Nanobody variants against head decoration protein

The target is head decoration protein: MTVTHMRARIGAHVAGELDHVSRDGIVVVGGPYVSGTVLGEKDDGSFTQLDIAVDAAEANAAAVVLYGHIDSSEPTPAVAHARVCALYDSKMTWPDGITTVQKEAAVTALAEKQIVLR

The starting nanobody, numbered sequentially along its chain, is: AVQLQASGGGFVQPGGSLRLSCAASGFPVSFQDMNWFRQAPGKEREFVSEISVIDDSTYYADSVKGRFTISRDNSKNTVYLQMNSLRAEDTATYYCAKPRHKTPSGGELYYWGQGTQVTVSS

The two are predicted to dock like this:
Amino acid sequence: MTVTHMRARIGAHVAGELDHVSRDGIVVVGGPYVSGTVLGEKDDGSFTQLDIAVDAAEANAAAVVLYGHIDSSEPTPAVAHARVCALYDSKMTWPDGITTVQKEAAVTALAEKQIVLR
Amino acid sequence: AVQLQASGGGFVQPGGSLRLSCAASGFPVSFQDMNWFRQAPGKEREFVSEISVIDDSTYYADSVKGRFTISRDNSKNTVYLQMNSLRAEDTATYYCAKPRHKTPSGGELYYWGQGTQVTVSS
């Protein structure tokens, strides 16, 4: 392969983290997703991209940040930053149409889990 | 609502075995990592074991490696901890736990089950 159409590096969004503690294994649904996607937890315990709709019933609070790319829409085991890490704010993938107020709320929710965006 | 119910504790002599069970409701045990912790009197809760959704990989504290085995049965929505070659220092209340990901959580990082007492004594 002489020309590589590279996605962002899997860890390009990571500024620092507590080794062996900060990441969890989860199941994501409704992909594909790129590394650094902000996810919300559904009522069944799976994860999808944060739902910013005003009347969202689930996955409406930022909970974790995806580590690694997901190329499938099927339920897929995945690694996510769940606590005690610093991630680059400019490297996060947010839902299309997120407002400044919604992003501030999501940043606050992540910070309560000790996921700090810088 | 997430509920975790641990059972199977009891009194056992050193060298004996017990199997703990953690029945979960409100979520499939196959959807997130599941953990066992324990707490002896006067001590902080300490990690014992984890089973991950990533290839069902298992992890153990050094003090229990080779003696304890974590597993899950998705059809019963239950996680197990098989404890063999028990020692006096394994005496503790054992808790199953699920990582907590929703906010606000009041600072809690896990949903905790009720504990089950394990006492290893001559």

Every structure and binding outcome described here comes from computation, not from experiment.

1. The first replacement is His101→Tyr, in the binder's CDR3. The histidine hydrogen-bonds to target Asp24, rests against target Phe47 and Val64, and bonds through its backbone to target Lys113. Predicted binding is stronger, and this variant becomes the working design. Tyrosine keeps those contacts and also reaches target Glu41, although binder Arg100 loses its backbone bond to target Lys113. The larger ring probably fills the site better while still offering a polar group to the aspartate.

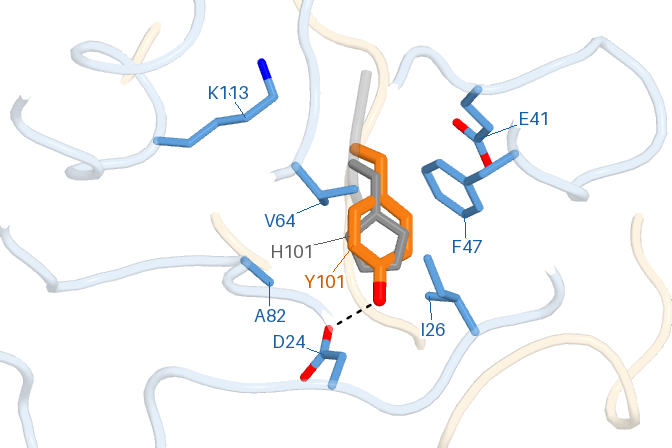
His101→Tyr among target Asp24, Glu41, Phe47 and Val64, with the old side chain gray, the new one orange and target residues blue. The close-ups each come from a single predicted structure, whose polar contacts are dashed; the text counts only contacts that most of the models share.

2. Gln32→Arg/Tyr59→Ser changes a CDR1 glutamine that grazes target Gly25 and a CDR2 tyrosine that lies against target His20. The variant is expected to be a weaker binder and is set aside. Arg32 forms a salt bridge with target Glu41 and contacts target Gly45 and Phe47, but Ser59 has no lasting contact, and binder Phe31 loses its backbone hydrogen bond to target Val27. The new salt bridge may be worth less than what is lost elsewhere.

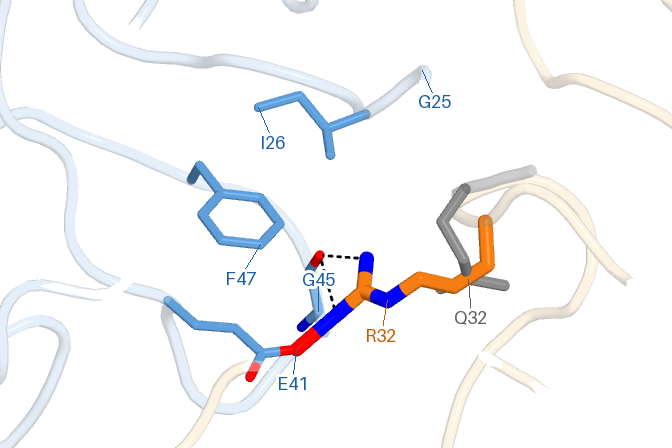
Gln32→Arg beside target Gly25, Glu41, Gly45 and Phe47.

3. This step combines Gln32→Asn/Asp33→Ser/Gly106→Lys. Binder Asp33 hydrogen-bonds to the backbone of target Gly25 and sits near the like-charged target Asp24, while Gln32 and Gly106 only brush target Gly25 and Glu112, respectively. Predicted binding is far weaker, so the working design stands. The variant cannot be placed reliably on the target, leaving no contacts to interpret. Any benefit from easing the charge repulsion is evidently not enough.

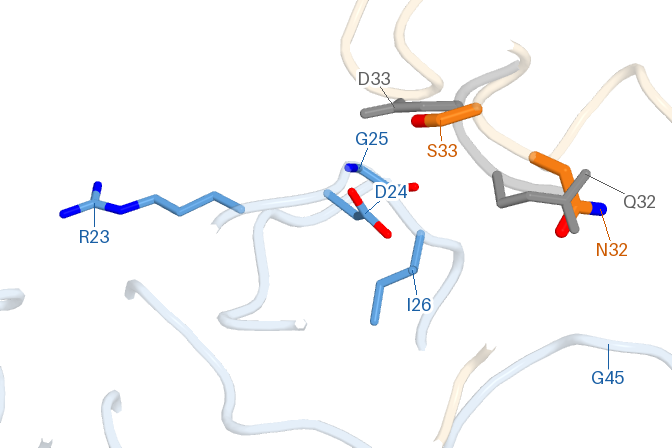
Gln32→Asn/Asp33→Ser, overlaid on the earlier pose, near target Asp24, Gly25 and Gly45.

4. Ser52→Lys puts a long, positive side chain in CDR2, where serine makes marginal contact with target Gly25. Predicted binding is essentially unchanged, and the replacement is not kept. Lysine finds no steady partner, while binder Asp33 and Ile54 lose packing against target Asp24 and Gly25, respectively. Position 52 appears to contribute little with either residue.

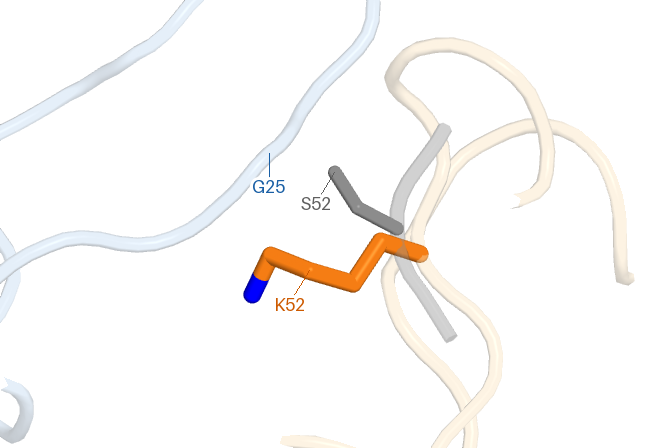
Ser52→Lys next to target Gly25.

5. Next comes Ser30→Asn/Phe31→Leu/Ile54→Tyr. In CDR1, Ser30 skims target Val27, while Phe31 pairs backbones with that valine and lies along target Asp44, Gly45 and Ser46. In CDR2, Ile54 covers target Gly25 and the strand from Pro77 to Val79. The result is expected to be a much weaker binder and is dropped. No dependable pose emerges. Losing the flat ring at 31 or crowding the strand at 54 could be responsible, but the effects cannot be separated.

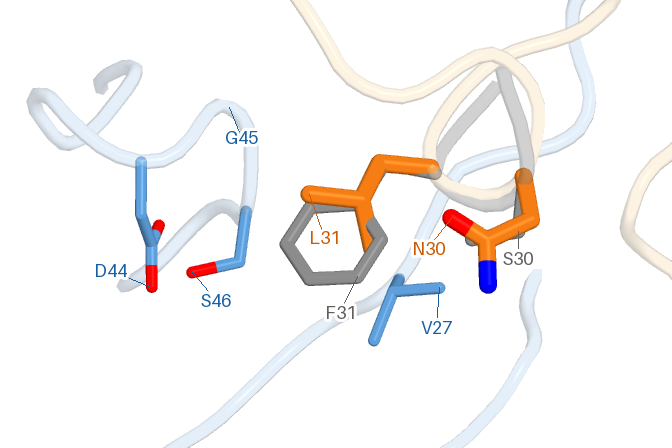
Ser30→Asn/Phe31→Leu with target Val27, Asp44, Gly45 and Ser46.

6. Phe31→Trp enlarges the binder ring that meets target Val27, Asp44, Gly45 and Ser46. Predicted binding stays about level, and the working design keeps phenylalanine. Tryptophan preserves the backbone bond and most of the packing, giving up target Gly45, while binder Val53 gains contact with target Pro77. This surface seems to accept a larger aromatic group without rewarding it.

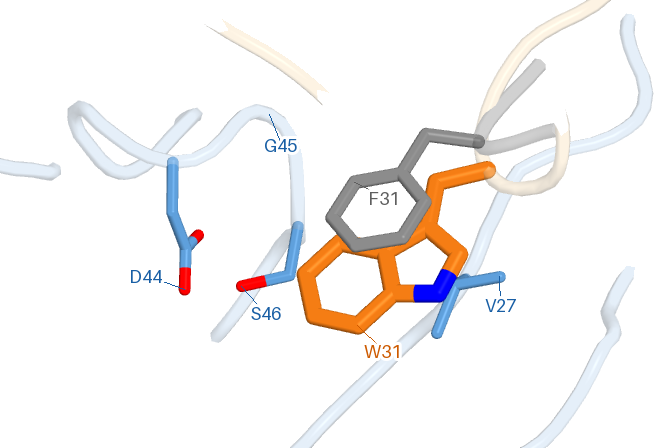
Phe31→Trp with target Val27, Asp44, Gly45 and Ser46.

7. Phe31→Tyr/Tyr101→Phe adds a hydroxyl to one binder ring and removes it from another. Phe31 lies against target Val27 and Asp44 through Ser46, and Tyr101 hydrogen-bonds to target Asp24. Predicted binding is weaker, and neither replacement is carried forward. Tyr31 reproduces the old contacts. Phe101 touches additional target residues, including Ile26 and Ala82, but cannot hydrogen-bond to the aspartate. That missing bond is the likelier cause, although the pair does not isolate it.

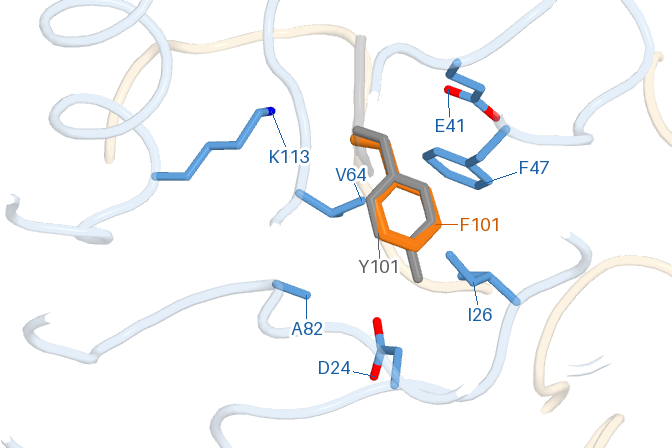
Tyr101→Phe among target Asp24, Ile26, Phe47, Val64 and Ala82.

8. Val53→Phe/Tyr101→Pro/Gly106→Pro alters CDR2 and CDR3 together. Val53 sits on target Gly25 and Ile26, Tyr101 occupies the site lined by target Asp24, Glu41, Phe47 and Val64, and Gly106 just reaches target Glu112. A far weaker binder is predicted, and the variant is discarded. Its position on the target is uncertain. Proline removes the aromatic ring at 101 and restricts the backbone at both CDR3 sites, and phenylalanine may be too bulky at 53; any of these could contribute.

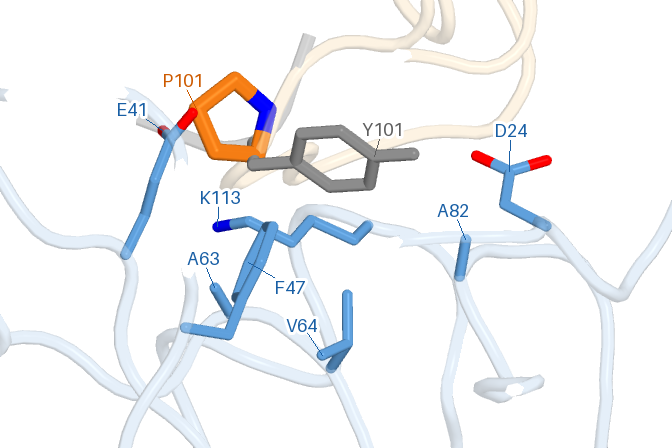
Tyr101→Pro, overlaid on the earlier pose, among target Asp24, Glu41, Phe47 and Val64.

9. In Tyr59→Gln/Ser105→His, the outgoing tyrosine leans on target His20 and the CDR3 serine grazes target Glu112. There is no appreciable change in predicted binding, so the working design remains. Gln59 lets go of the target, and His105 stays as peripheral as the serine was. The contact with target His20 therefore looks dispensable, which suggests that Arg32 is the more costly replacement in step 2.

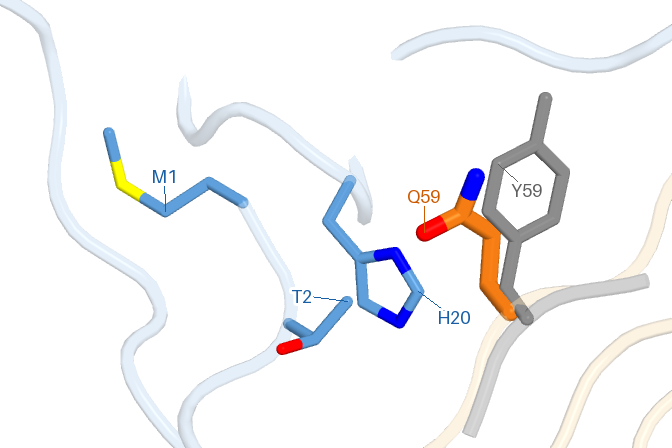
Tyr59→Gln near target Met1, Thr2 and His20.

10. Ser105→Phe/Gly106→Lys places large side chains at neighboring CDR3 positions, both in faint contact with Glu112 on a target helix. The variant is expected to bind about as well as before and is not adopted. Neither new residue holds a steady contact, despite the opposite charges of lysine and glutamate. Because Lys106 is tolerated here, the loss in step 3 more probably arises at binder positions 32 and 33.

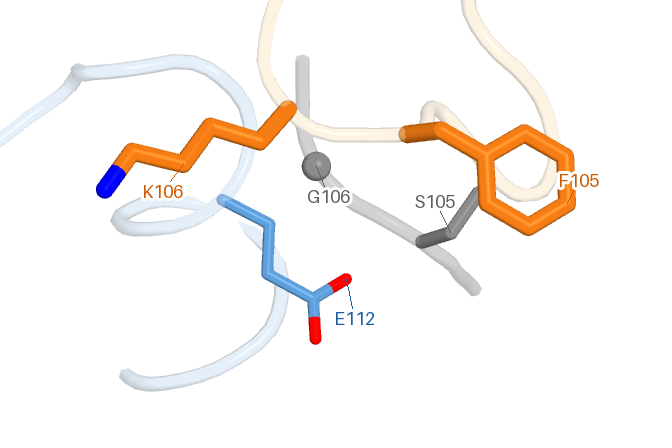
Ser105→Phe/Gly106→Lys near target Glu112.

11. Pro28→Thr/Phe31→Tyr returns to CDR1. The proline lightly touches Asp44 in a target loop, and the phenylalanine spans target Val27 and Asp44 through Ser46. Predicted binding is far stronger, and both replacements enter the working design. Thr28 makes a backbone-to-backbone hydrogen bond with target Asp44, and Tyr31 retains the earlier contacts. Binder Gln32 settles against target Gly45 and Phe47, while binder Asp33 and Pro99 ease away from target Asp24. Unlike proline, threonine has a backbone NH and a less restricted conformation, which may allow the new bond, though the gain belongs to the pair.

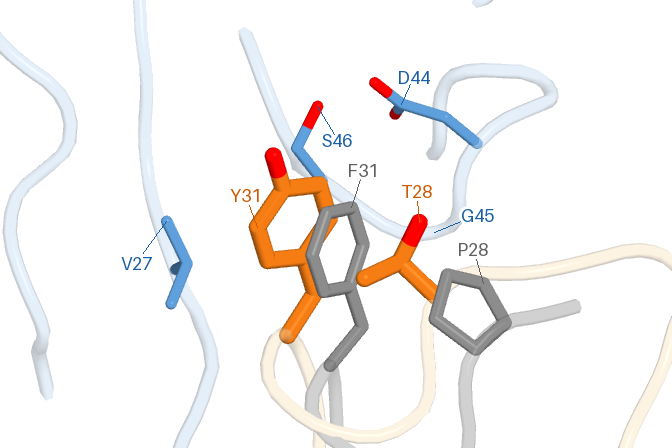
Pro28→Thr/Phe31→Tyr with target Val27, Asp44, Gly45 and Ser46.

12. Tyr31→Phe/Tyr101→Phe removes the hydroxyl from both binder rings. Tyr31 lies along target Val27 and Asp44 through Ser46, and Tyr101 bonds to target Asp24. This variant is expected to be a much weaker binder, so both tyrosines stay. The binder shifts on the target. Phe31 keeps the same partners, whereas Phe101 loses the bond to target Asp24 and the backbone bond to target Lys113. As in step 7, the contacts point toward the hydroxyl at 101, again without testing it alone.

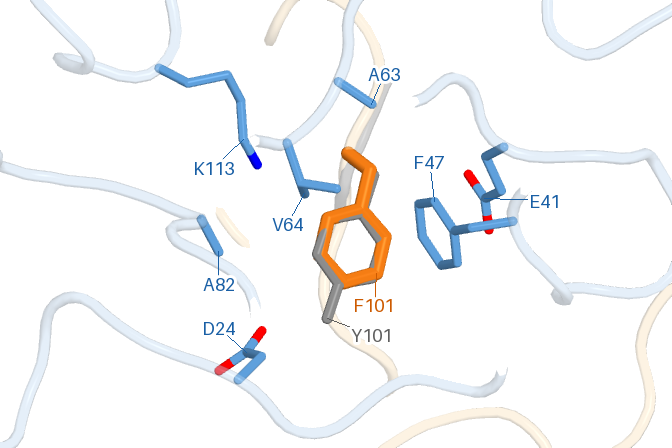
Tyr101→Phe among target Asp24, Glu41, Phe47, Val64 and Lys113.

13. Pro99→Tyr/Lys102→Ala/Thr103→Gly reworks CDR3 around Tyr101. Pro99 has only glancing contact with target Asp24 and Arg83, as does Lys102 with target Glu41, Asp43 and Lys113; Thr103 hydrogen-bonds to that target lysine. Predicted binding is stronger, and all three are carried forward. Tyr99 rests against target Arg83, while Ala102 and Gly103 touch the target only lightly. The backbone bond to target Lys113 passes from binder Tyr101 to Arg100, and Tyr101 reaches target Ala82. An aromatic ring suits an arginine neighbor, and smaller residues may help the loop settle, but their shares are unresolved.

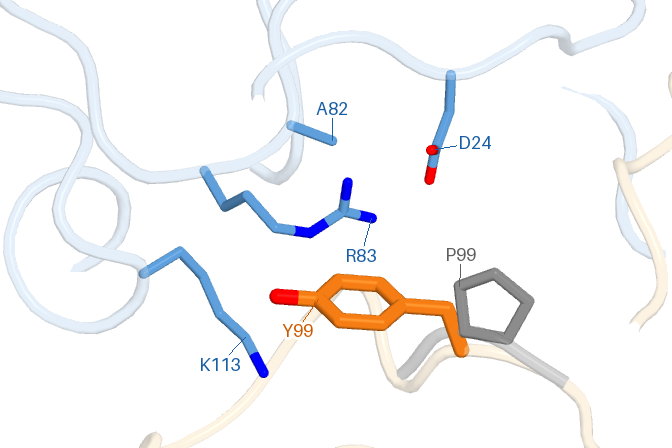
Pro99→Tyr near target Asp24, Ala82, Arg83 and Lys113.

14. Tyr101→Val substitutes a short, branched side chain for the ring that bonds to target Asp24 and contacts target Glu41, Phe47, Val64 and Ala82. Far weaker binding is predicted, and tyrosine is retained. Valine touches target Asp24, Ile26 and Phe47 without the hydrogen bond. The binder also moves, and its Tyr31 loses the backbone pairing with target Val27. This single replacement suggests that Tyr101 both fills its own site and helps keep CDR1 in place.

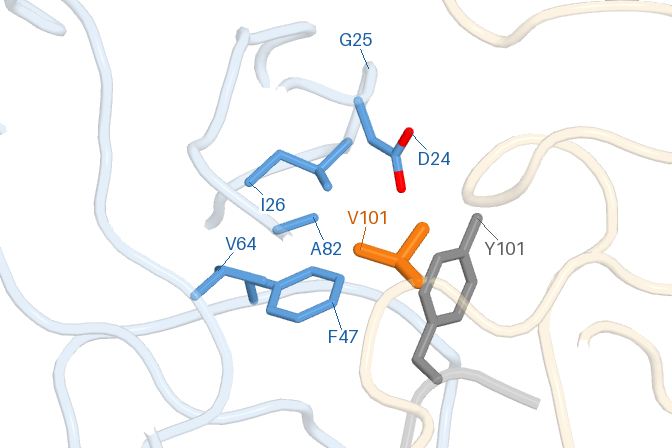
Tyr101→Val, with the old binder overlaid on the new pose, among target Asp24, Ile26, Phe47 and Val64.

15. Phe27→Arg/Asp33→Tyr changes two CDR1 residues. Binder Phe27 skims target Asp43 through Gly45, while Asp33 hydrogen-bonds to the backbone of target Gly25 through both its main chain and its side chain. Predicted binding is much weaker, and the variant is set aside. No trustworthy pose is available to explain why. As in step 3, the loss accompanies removal of Asp33, hinting that its side-chain bond matters, although both variants carry other replacements.

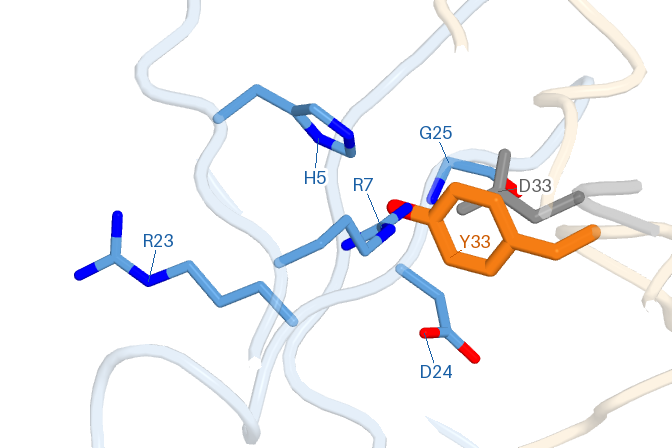
Asp33→Tyr, overlaid on the earlier pose, near target His5, Arg23, Asp24 and Gly25.

16. Tyr99→Arg exchanges the CDR3 ring lying against target Arg83 for a positive side chain. The variant is expected to be a weaker binder, so Tyr99 remains. Arginine still contacts target Arg83, but now brings like charges together. Repulsion, along with loss of the aromatic face, is the probable cost.

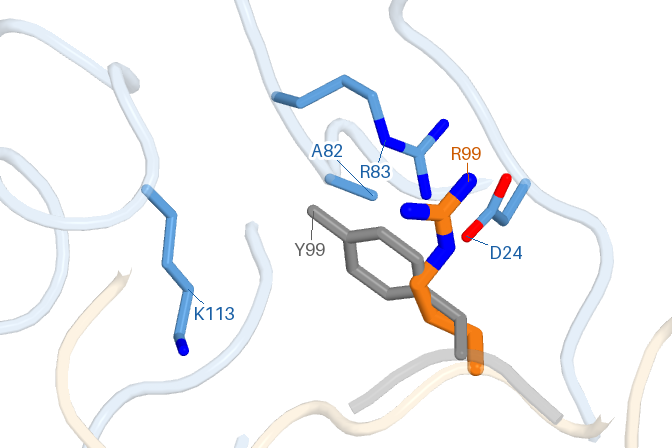
Tyr99→Arg near target Asp24, Ala82, Arg83 and Lys113.

The best design overall is the one from step 13, carrying Pro28→Thr/Phe31→Tyr/Pro99→Tyr/His101→Tyr/Lys102→Ala/Thr103→Gly. Its predicted binding is far stronger than that of the starting nanobody, and its interface is modelled with confidence.

Its sequence is: AVQLQASGGGFVQPGGSLRLSCAASGFTVSYQDMNWFRQAPGKEREFVSEISVIDDSTYYADSVKGRFTISRDNSKNTVYLQMNSLRAEDTATYYCAKYRYAGPSGGELYYWGQGTQVTVSS

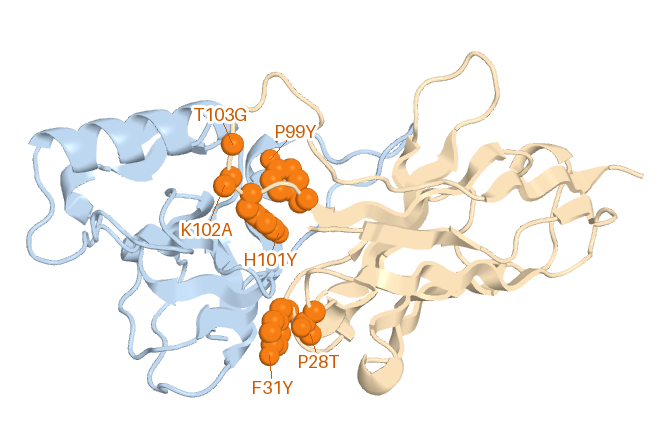
The whole final complex, with the target pale blue, the binder pale orange and the side chains that differ from the start as orange spheres.

Against this target, the predictions favor a binder anchored by both CDR3 and CDR1. The clearest preference is tyrosine at binder position 101, with a ring for target Phe47 and Val64 and a hydroxyl for target Asp24. At binder position 99, tyrosine suits target Arg83 better than arginine does, and the best design pairs it with small residues at 102 and 103.

In CDR1, the predictions favor backbone hydrogen bonds from binder positions 28, 31 and 33 to target Asp44, Val27 and Gly25, respectively. The preferred combination is Thr28 with an aromatic Tyr31, keeping the polar Gln32 and Asp33. Binder Gln32 and Lys98 engage target Glu41, while the compact, nonpolar Val53 and Ile54 of CDR2 cover target strands, though none of these four is tested alone.

The tested changes at binder positions 52, 59, 105 and 106 offer no predicted gain. The predictions argue against removing the ring or hydroxyl at 101, placing a positive charge at 99, or accepting a new side-chain contact at the expense of CDR1's backbone bonds. More tentatively, since the evidence comes from combined replacements, they also disfavor replacing Asp33, putting prolines at 101 and 106, and adding bulky rings at 53 or 54.